# Fitting a minibinder to Peptidase S16

This site on Peptidase S16, from Alphaproteobacteria, poses a problem in mixed chemistry. Nonpolar side chains from helices and strands lie beside exposed backbone and charged loops, and a binder must pay for any water it strips from the polar groups. The binder here is a 67-residue minibinder with three helices.

Target sequence: MTTSPVVAADTLSPTIPVFPLSGALLLPRGELPLHIFEQRYRDMVRDSASAHGLIGMIQPTEPEWTSERPDLYRIGCVGRVSGLRETDDGRYYLTLIGLCRYSVVEELPMAHGYREVVANYEHFLSDLDPPPPSGANREELLAALRNYLDARELETDWTQIGGVDEETLINALAMMCPFDPREKQALLEAPSLAERSEALIALFKMGGMIASGDGPSLLQ

Starting binder: MTLEELRERLKKEAREYFGTDDPLLDELVDQFVDMFVDIFGFNPASEELFEFIIFYIKEYYKNHLKQ

Modelled complex:
Amino acid sequence: MTTSPVVAADTLSPTIPVFPLSGALLLPRGELPLHIFEQRYRDMVRDSASAHGLIGMIQPTEPEWTSERPDLYRIGCVGRVSGLRETDDGRYYLTLIGLCRYSVVEELPMAHGYREVVANYEHFLSDLDPPPPSGANREELLAALRNYLDARELETDWTQIGGVDEETLINALAMMCPFDPREKQALLEAPSLAERSEALIALFKMGGMIASGDGPSLLQ
Amino acid sequence: MTLEELRERLKKEAREYFGTDDPLLDELVDQFVDMFVDIFGFNPASEELFEFIIFYIKEYYKNHLKQ
């Protein structure tokens, strides 16, 4: 079992660049691999890497292609840039390591081609510490997950899943399963691991009932 | 299919979709596979896992990062 290091609150910048990406979710101690090739976001990565090394993940309320500057949800998660590699043609590969959720206080005037916000971390500072045992109903979560996976004909190693710690399991499922953007946002905004687990249970039950007819083909 | 066959299919599809042979894209694909295997384990009847991972890669990166 591996524990994540505790991140001090003074490493959090009050202003951060944001990467609006519908359907992408970052949670504390989670890892989100990114491939960055659009010029404005290459600039964002370069600027962040030479400063505080932070990028705020956040979803727009409408798909990115519907306007140049879609409105943003109010809550996102800031990540630290890790494993940054630049290609010969200037693109980036990196991994964001989730630190802390934030609320958007205001959006700054655009100065660099990418968006920046004033972030308030105050209500989410507990994210900086590994959570105490939450009381989430692990048995019910795993049962719902089994039905969800069975409907998709995915077999899994239940001994391996049973060994994953509570936060890692709940947050990995939230990040990696193909829930729609509003469902992802609800999972992000859950006030506790137990509540995130209950939301996952509900989502798995809905997805298990309709997956054979409504799976990946409906999401294209 | 084997885990190695899954990785190769995903890499081939991702390279075609993004129009690049960049070996760093291959590393991204391997990271997504590792994340799924670390949580779900691997299962030889993995056509559905291929569809999950490739859909995630195409959709999320297409939504904002693809020209």

All structures and outcomes below are computed predictions, with no experiment behind them. Each step makes swaps in the best design so far and is compared with that design. Swaps always refer to the binder, and target residues are marked as such.

## Helix 2 and the ends of helix 3

Step 1. After F40T+Q67N, does the binder bind the target more or less avidly?

Prediction: Less avidly, it seems. Binder F40, at the end of helix 2, rests against target L145, L149 and L173, while the terminal Q67 lies on target F37 and E38. The variant cannot be placed reliably, so its contacts are unknown. Threonine may be too small and polar for the leucine patch.

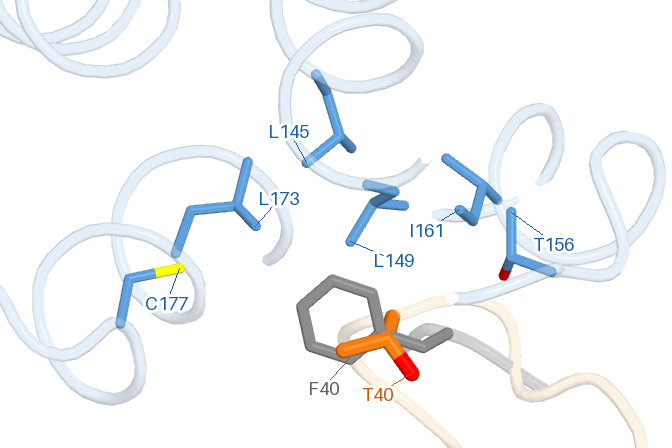
F40T is laid onto the earlier design's pose, with the old side chain gray, the new one orange, and target residues including L145, L149 and L173 blue. The close-ups each come from a single predicted structure, whose polar contacts are dashed; some don't hold up in repeat predictions, and the text doesn't count them.

Step 2. Does F40L+Y61N strengthen or weaken the complex with the target?

Prediction: It strengthens it greatly, and both swaps are carried forward. The binder shifts, and L40 settles against target L173 and M176 while keeping a backbone hydrogen bond to target T156. On helix 3, Y61 leans on target H35, whereas N61 hydrogen-bonds to that residue's backbone. Binder F18 also reaches target H35 and F37. A small amide plausibly suits exposed strand backbone, but the credit cannot be divided between the swaps.

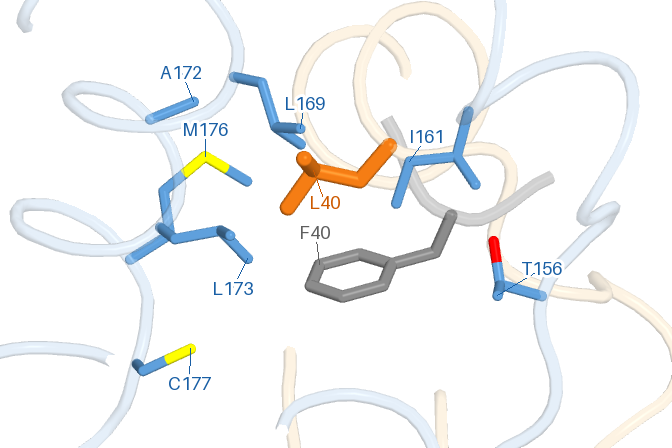
F40L is shown with target T156, A172, L173 and M176.

Step 3. Does L24V+L25D make the binder–target association less stable?

Prediction: Yes, much less stable. Early in helix 2, L24 covers target R85 and Y93, but the shorter valine only grazes target H35. D25 meets target Y93 as L25 does, probably at the cost of partly burying a charge. Binder F18 also loses its hold on target H35 and F37.

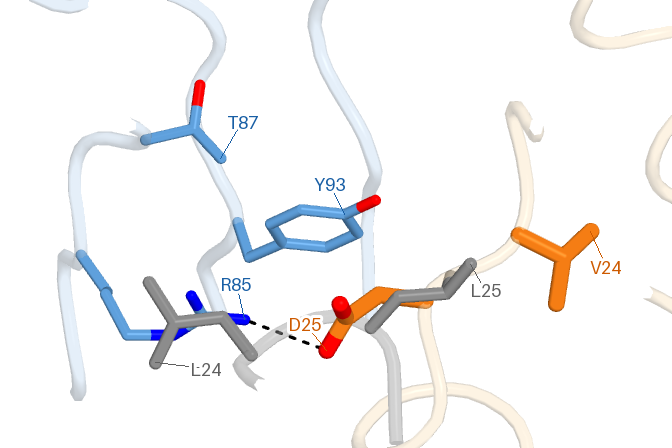
L24V+L25D is shown with target R85, T87 and Y93.

Step 4. Would ordering E48F+E51K give me a better binder than I have now?

Prediction: No, a worse binder. On helix 3, F48 removes an acid from beside target E153 and lies against target R152, L154 and G213. Binder position 51 hardly reaches the target with either side chain. These contacts do not explain the loss.

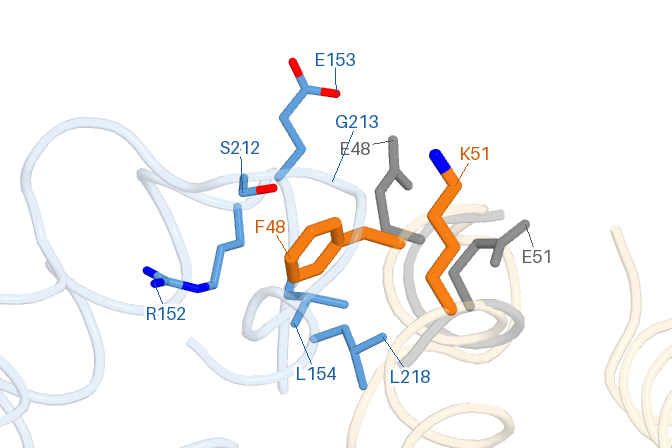
E48F+E51K is shown with target R152, E153, L154 and G213.

Step 5. Weaker or stronger: the binder with F32I+E48K?

Prediction: Stronger, and both swaps join the best design so far. I32, in helix 2, preserves the contact with target P33. K48 still lies along target E153 and L154, but now offers E153 an opposite charge, although no salt bridge appears. Binder S46 gains a hydrogen bond to the backbone of target E153, and binder Y60 gains one to target K184. Relief of repulsion is a reasonable explanation, though I32 may contribute.

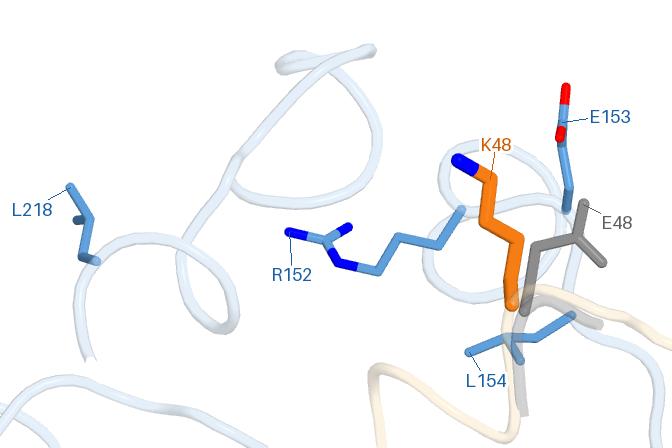
E48K is shown with target R152, E153 and L154.

## The target's strands and neighbouring loops

Step 6. After F55E+Y60N, is the target bound more or less avidly?

Prediction: Apparently neither; binding looks unchanged, and a tie leaves the best design so far in place. On helix 3, E55 touches target P178 as F55 does. N60 retains target L32 but gives up tyrosine's contact with target A24 and its hydrogen bonds to target K184 and the backbone of L25 and M175. The contacts do not reveal why this costs so little.

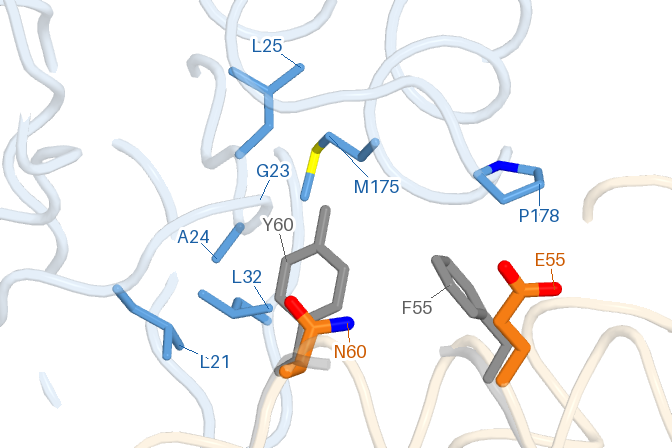
F55E+Y60N is shown with target A24, L25, L32, M175 and P178.

Step 7. Does M35Q+N61Q strengthen or weaken the complex?

Prediction: It does neither. In helix 2, Q35 keeps methionine's contacts with target P33 and M176 and adds a hydrogen bond to the backbone of target E31. Q61 keeps the bond to target H35's backbone and adds one to that of P33. Each glutamine seems able to do its predecessor's job.

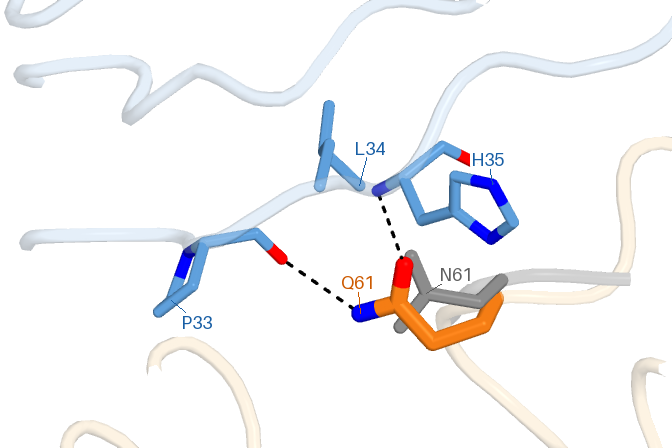
N61Q is shown with target P33, L34 and H35.

Step 8. Does L28P+K48R make the association less stable?

Prediction: Yes, far less stable. Binder L28 spans target P33, L34 and Y93, while P28 reaches only Y93, and binder Q31 and M35 no longer rest on target P33. Proline lacks a backbone NH and probably distorts helix 2. R48 forms a salt bridge with target E153, which does not rescue the pair.

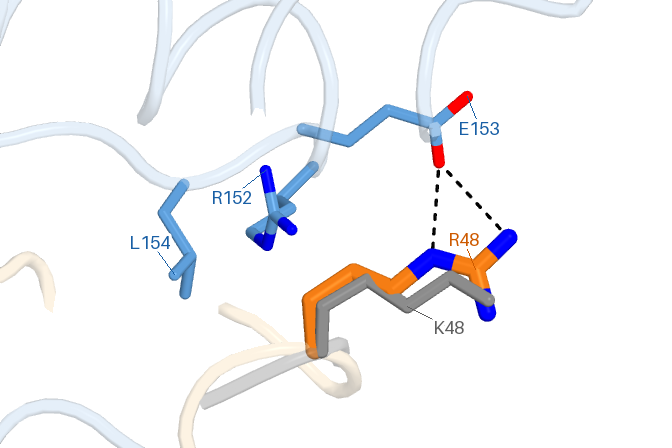
K48R is shown with target R152, E153 and L154.

Step 9. Would I get a better binder by ordering L25F+E27R?

Prediction: No, a worse one. F25 keeps leucine's contact with target Y93. Binder E27 forms a salt bridge with target R85, however, and R27 sets a positive charge beside that arginine. Turning attraction into repulsion is the likelier cause.

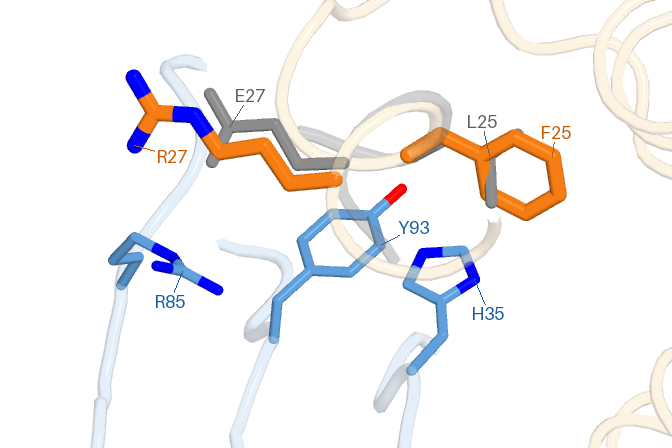
L25F+E27R is shown with target H35, R85 and Y93.

Step 10. Weaker or stronger: the binder with L28F+N63Q?

Prediction: Neither. F28 covers the same target residues as leucine and adds target H35, suggesting room for a larger nonpolar group. In the binder's tail, N63 hydrogen-bonds to the backbone of target H35, F37 and E38, whereas Q63 only brushes target E38 and Y41. Gain and loss may cancel, or both may be small.

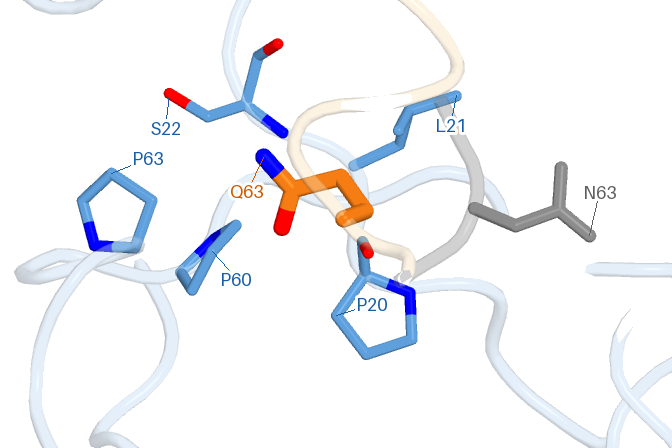
N63Q is shown with target P20, L21 and S22, the old binder laid onto the new pose.

## The nonpolar patch and the binder's tail

Step 11. After L40M+F55A, does the binder hold the target more or less avidly?

Prediction: Apparently neither. M40 keeps leucine's contacts with target A172, L173 and M176 and extends to target I161 and L169, as a flexible nonpolar chain can. A55 loses phenylalanine's contact with target P178. The wider reach at position 40 brings no net gain in this pairing.

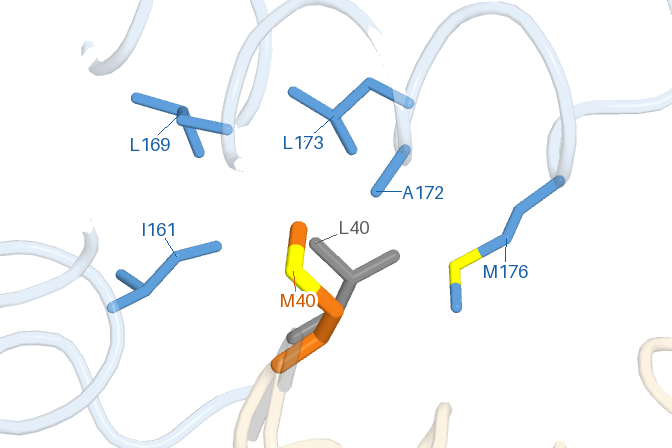
L40M is shown with target I161, L169, A172, L173 and M176.

Step 12. Does F55E+N63Q strengthen or weaken the complex?

Prediction: It does neither. E55 stays on target P178. This time Q63 preserves asparagine's hydrogen bonds to the target backbone and nestles among target F19, I36, F37, E38 and Y41. Its contacts differ sharply from those in step 10 with the same outcome, so the tail's exact placement may matter little.

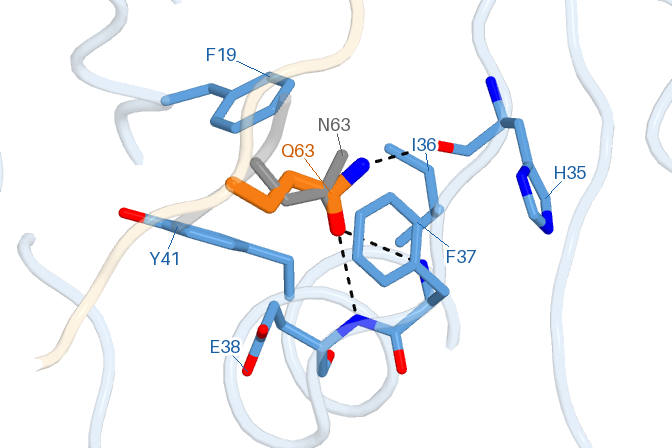
N63Q is shown with target F19, H35, I36, F37, E38 and Y41.

Step 13. Does D22S+Q67N make the association less stable?

Prediction: No, stability is about the same. In the loop before helix 2, S22 gives up aspartate's salt bridge with target R91 and only skims target T87 and Y93. New links, including a salt bridge from binder K62 to target E64, may compensate. Neither Q67 nor N67 has a lasting contact here.

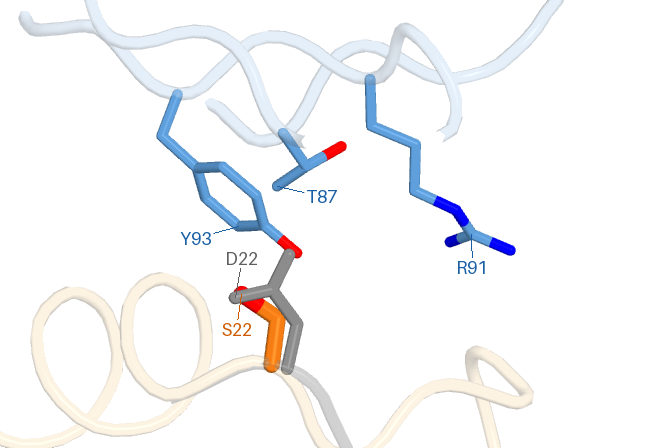
D22S is shown with target T87, R91 and Y93.

Step 14. Would ordering F55Q+Y60N give me a better binder?

Prediction: No, an equivalent binder. Q55 makes only glancing contact with target P178, and N60 again keeps just target L32 among tyrosine's partners. Together with step 6, this suggests that neither aromatic ring is essential.

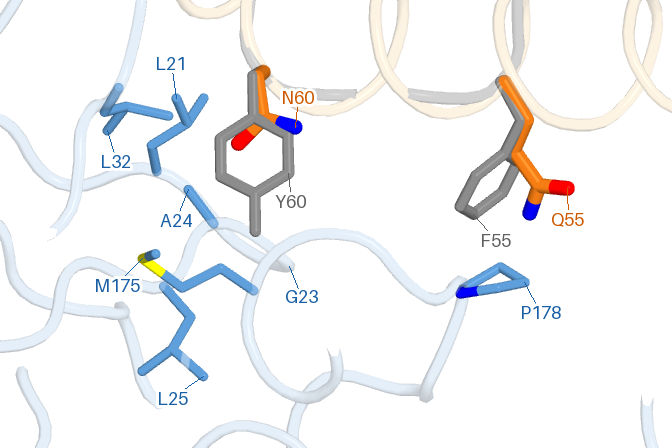
F55Q+Y60N is shown with target A24, L25, L32, M175 and P178.

## The turn after helix 2 and the face of helix 3

Step 15. Weaker or stronger: the binder with G41D+K62E?

Prediction: Weaker. The backbone of binder G41 hydrogen-bonds to target T156 and D157. D41 keeps only the latter bond and brings its own negative charge close to that aspartate. In the tail, E62 loses lysine's contact with target L21 and its hydrogen bond to the backbone of target S22. Either swap could be responsible.

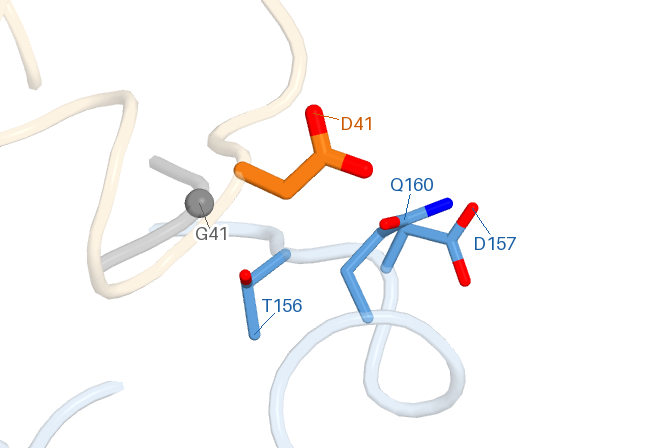
G41D is shown with target T156, D157 and Q160.

Step 16. After F36S+D38P, does the binder bind more or less avidly?

Prediction: Less avidly, it seems. Binder F36 presses on target M176, which serine scarcely reaches. The backbone hydrogen bonds from binder positions 37 and 38 to target Q160 disappear, and binder M35 leaves target M176 too. Lost nonpolar cover and a proline disturbing the end of helix 2 are both plausible causes.

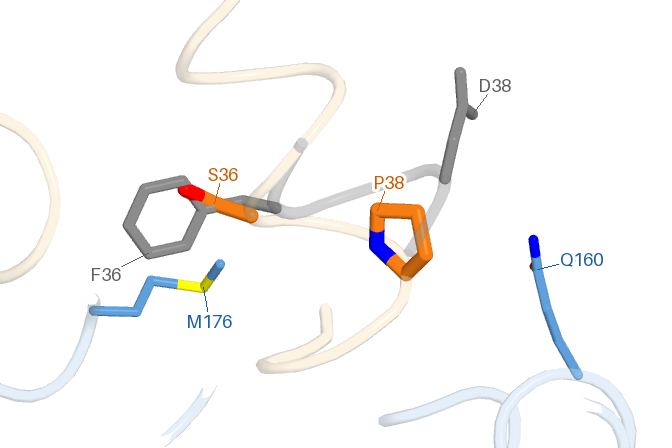
F36S+D38P is shown with target Q160 and M176.

Step 17. Does K48Q+N61F strengthen or weaken the complex?

Prediction: It weakens it greatly. Q48 loses the positive charge but stays on target E153 and L154, hydrogen-bonding to the former. F61 lies on target L34, and its ring cannot replace asparagine's hydrogen bond to the backbone of target H35. A preference for an amide at position 61 would also fit steps 2 and 7, although no variant isolates it.

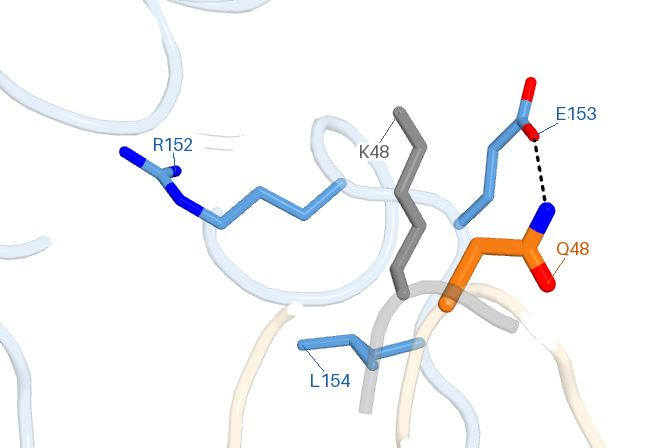
K48Q is shown with target R152, E153 and L154.

Step 18. Does K58I+Y60N make the association less stable?

Prediction: No, stability is about the same. Binder position 58 has no persistent target partner as lysine or isoleucine. N60 once more sheds tyrosine's hydrogen bonds while staying on target L32, which suggests that those bonds add little net stability.

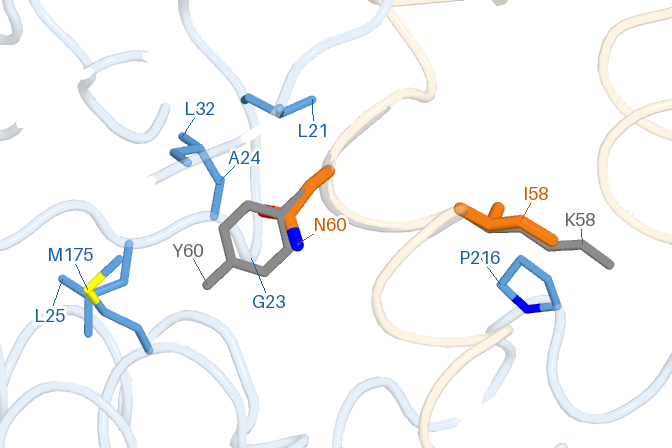
K58I+Y60N is shown with target A24, L25, L32 and M175.

## The whole interface

The best design overall is that of step 5, which carries F32I+F40L+E48K+Y61N. It is predicted to bind far better than the starting design, and its interface is modelled with confidence.

Final binder: MTLEELRERLKKEAREYFGTDDPLLDELVDQIVDMFVDILGFNPASEKLFEFIIFYIKEYNKNHLKQ

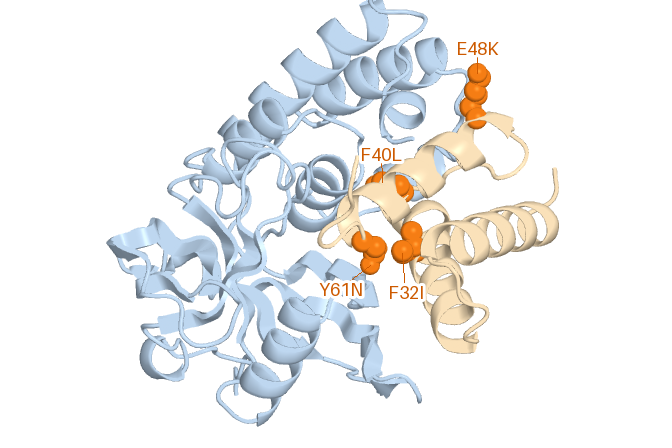
The final complex is shown with the target pale blue, the binder pale orange, and the side chains that differ from the start as orange spheres.

Because the swaps come in pairs, what this target wants at any one position is an inference. Along helix 2, the predictions favor a nonpolar face: leucines at 24 and 25 against target Y93, leucine or phenylalanine at 28 and isoleucine at 32 over target P33, and phenylalanine at 36 on target M176. At 40, they favor leucine or methionine against target L173 and M176.

Around that face, they favor an amide at binder position 61 for the backbone of target H35, an acid at 27 facing target R85, and lysine at 48 beside target E153. They also favor keeping binder G41 and K62. Binder positions 22, 35, 55, 58, 60 and 63 tolerate the replacements tried, even where hydrogen bonds are lost.

The predictions argue against proline in helix 2, small or charged replacements for its leucines, small polar residues at 36 or 40, an aromatic ring at 61, and like charges beside target R85, E153 or D157.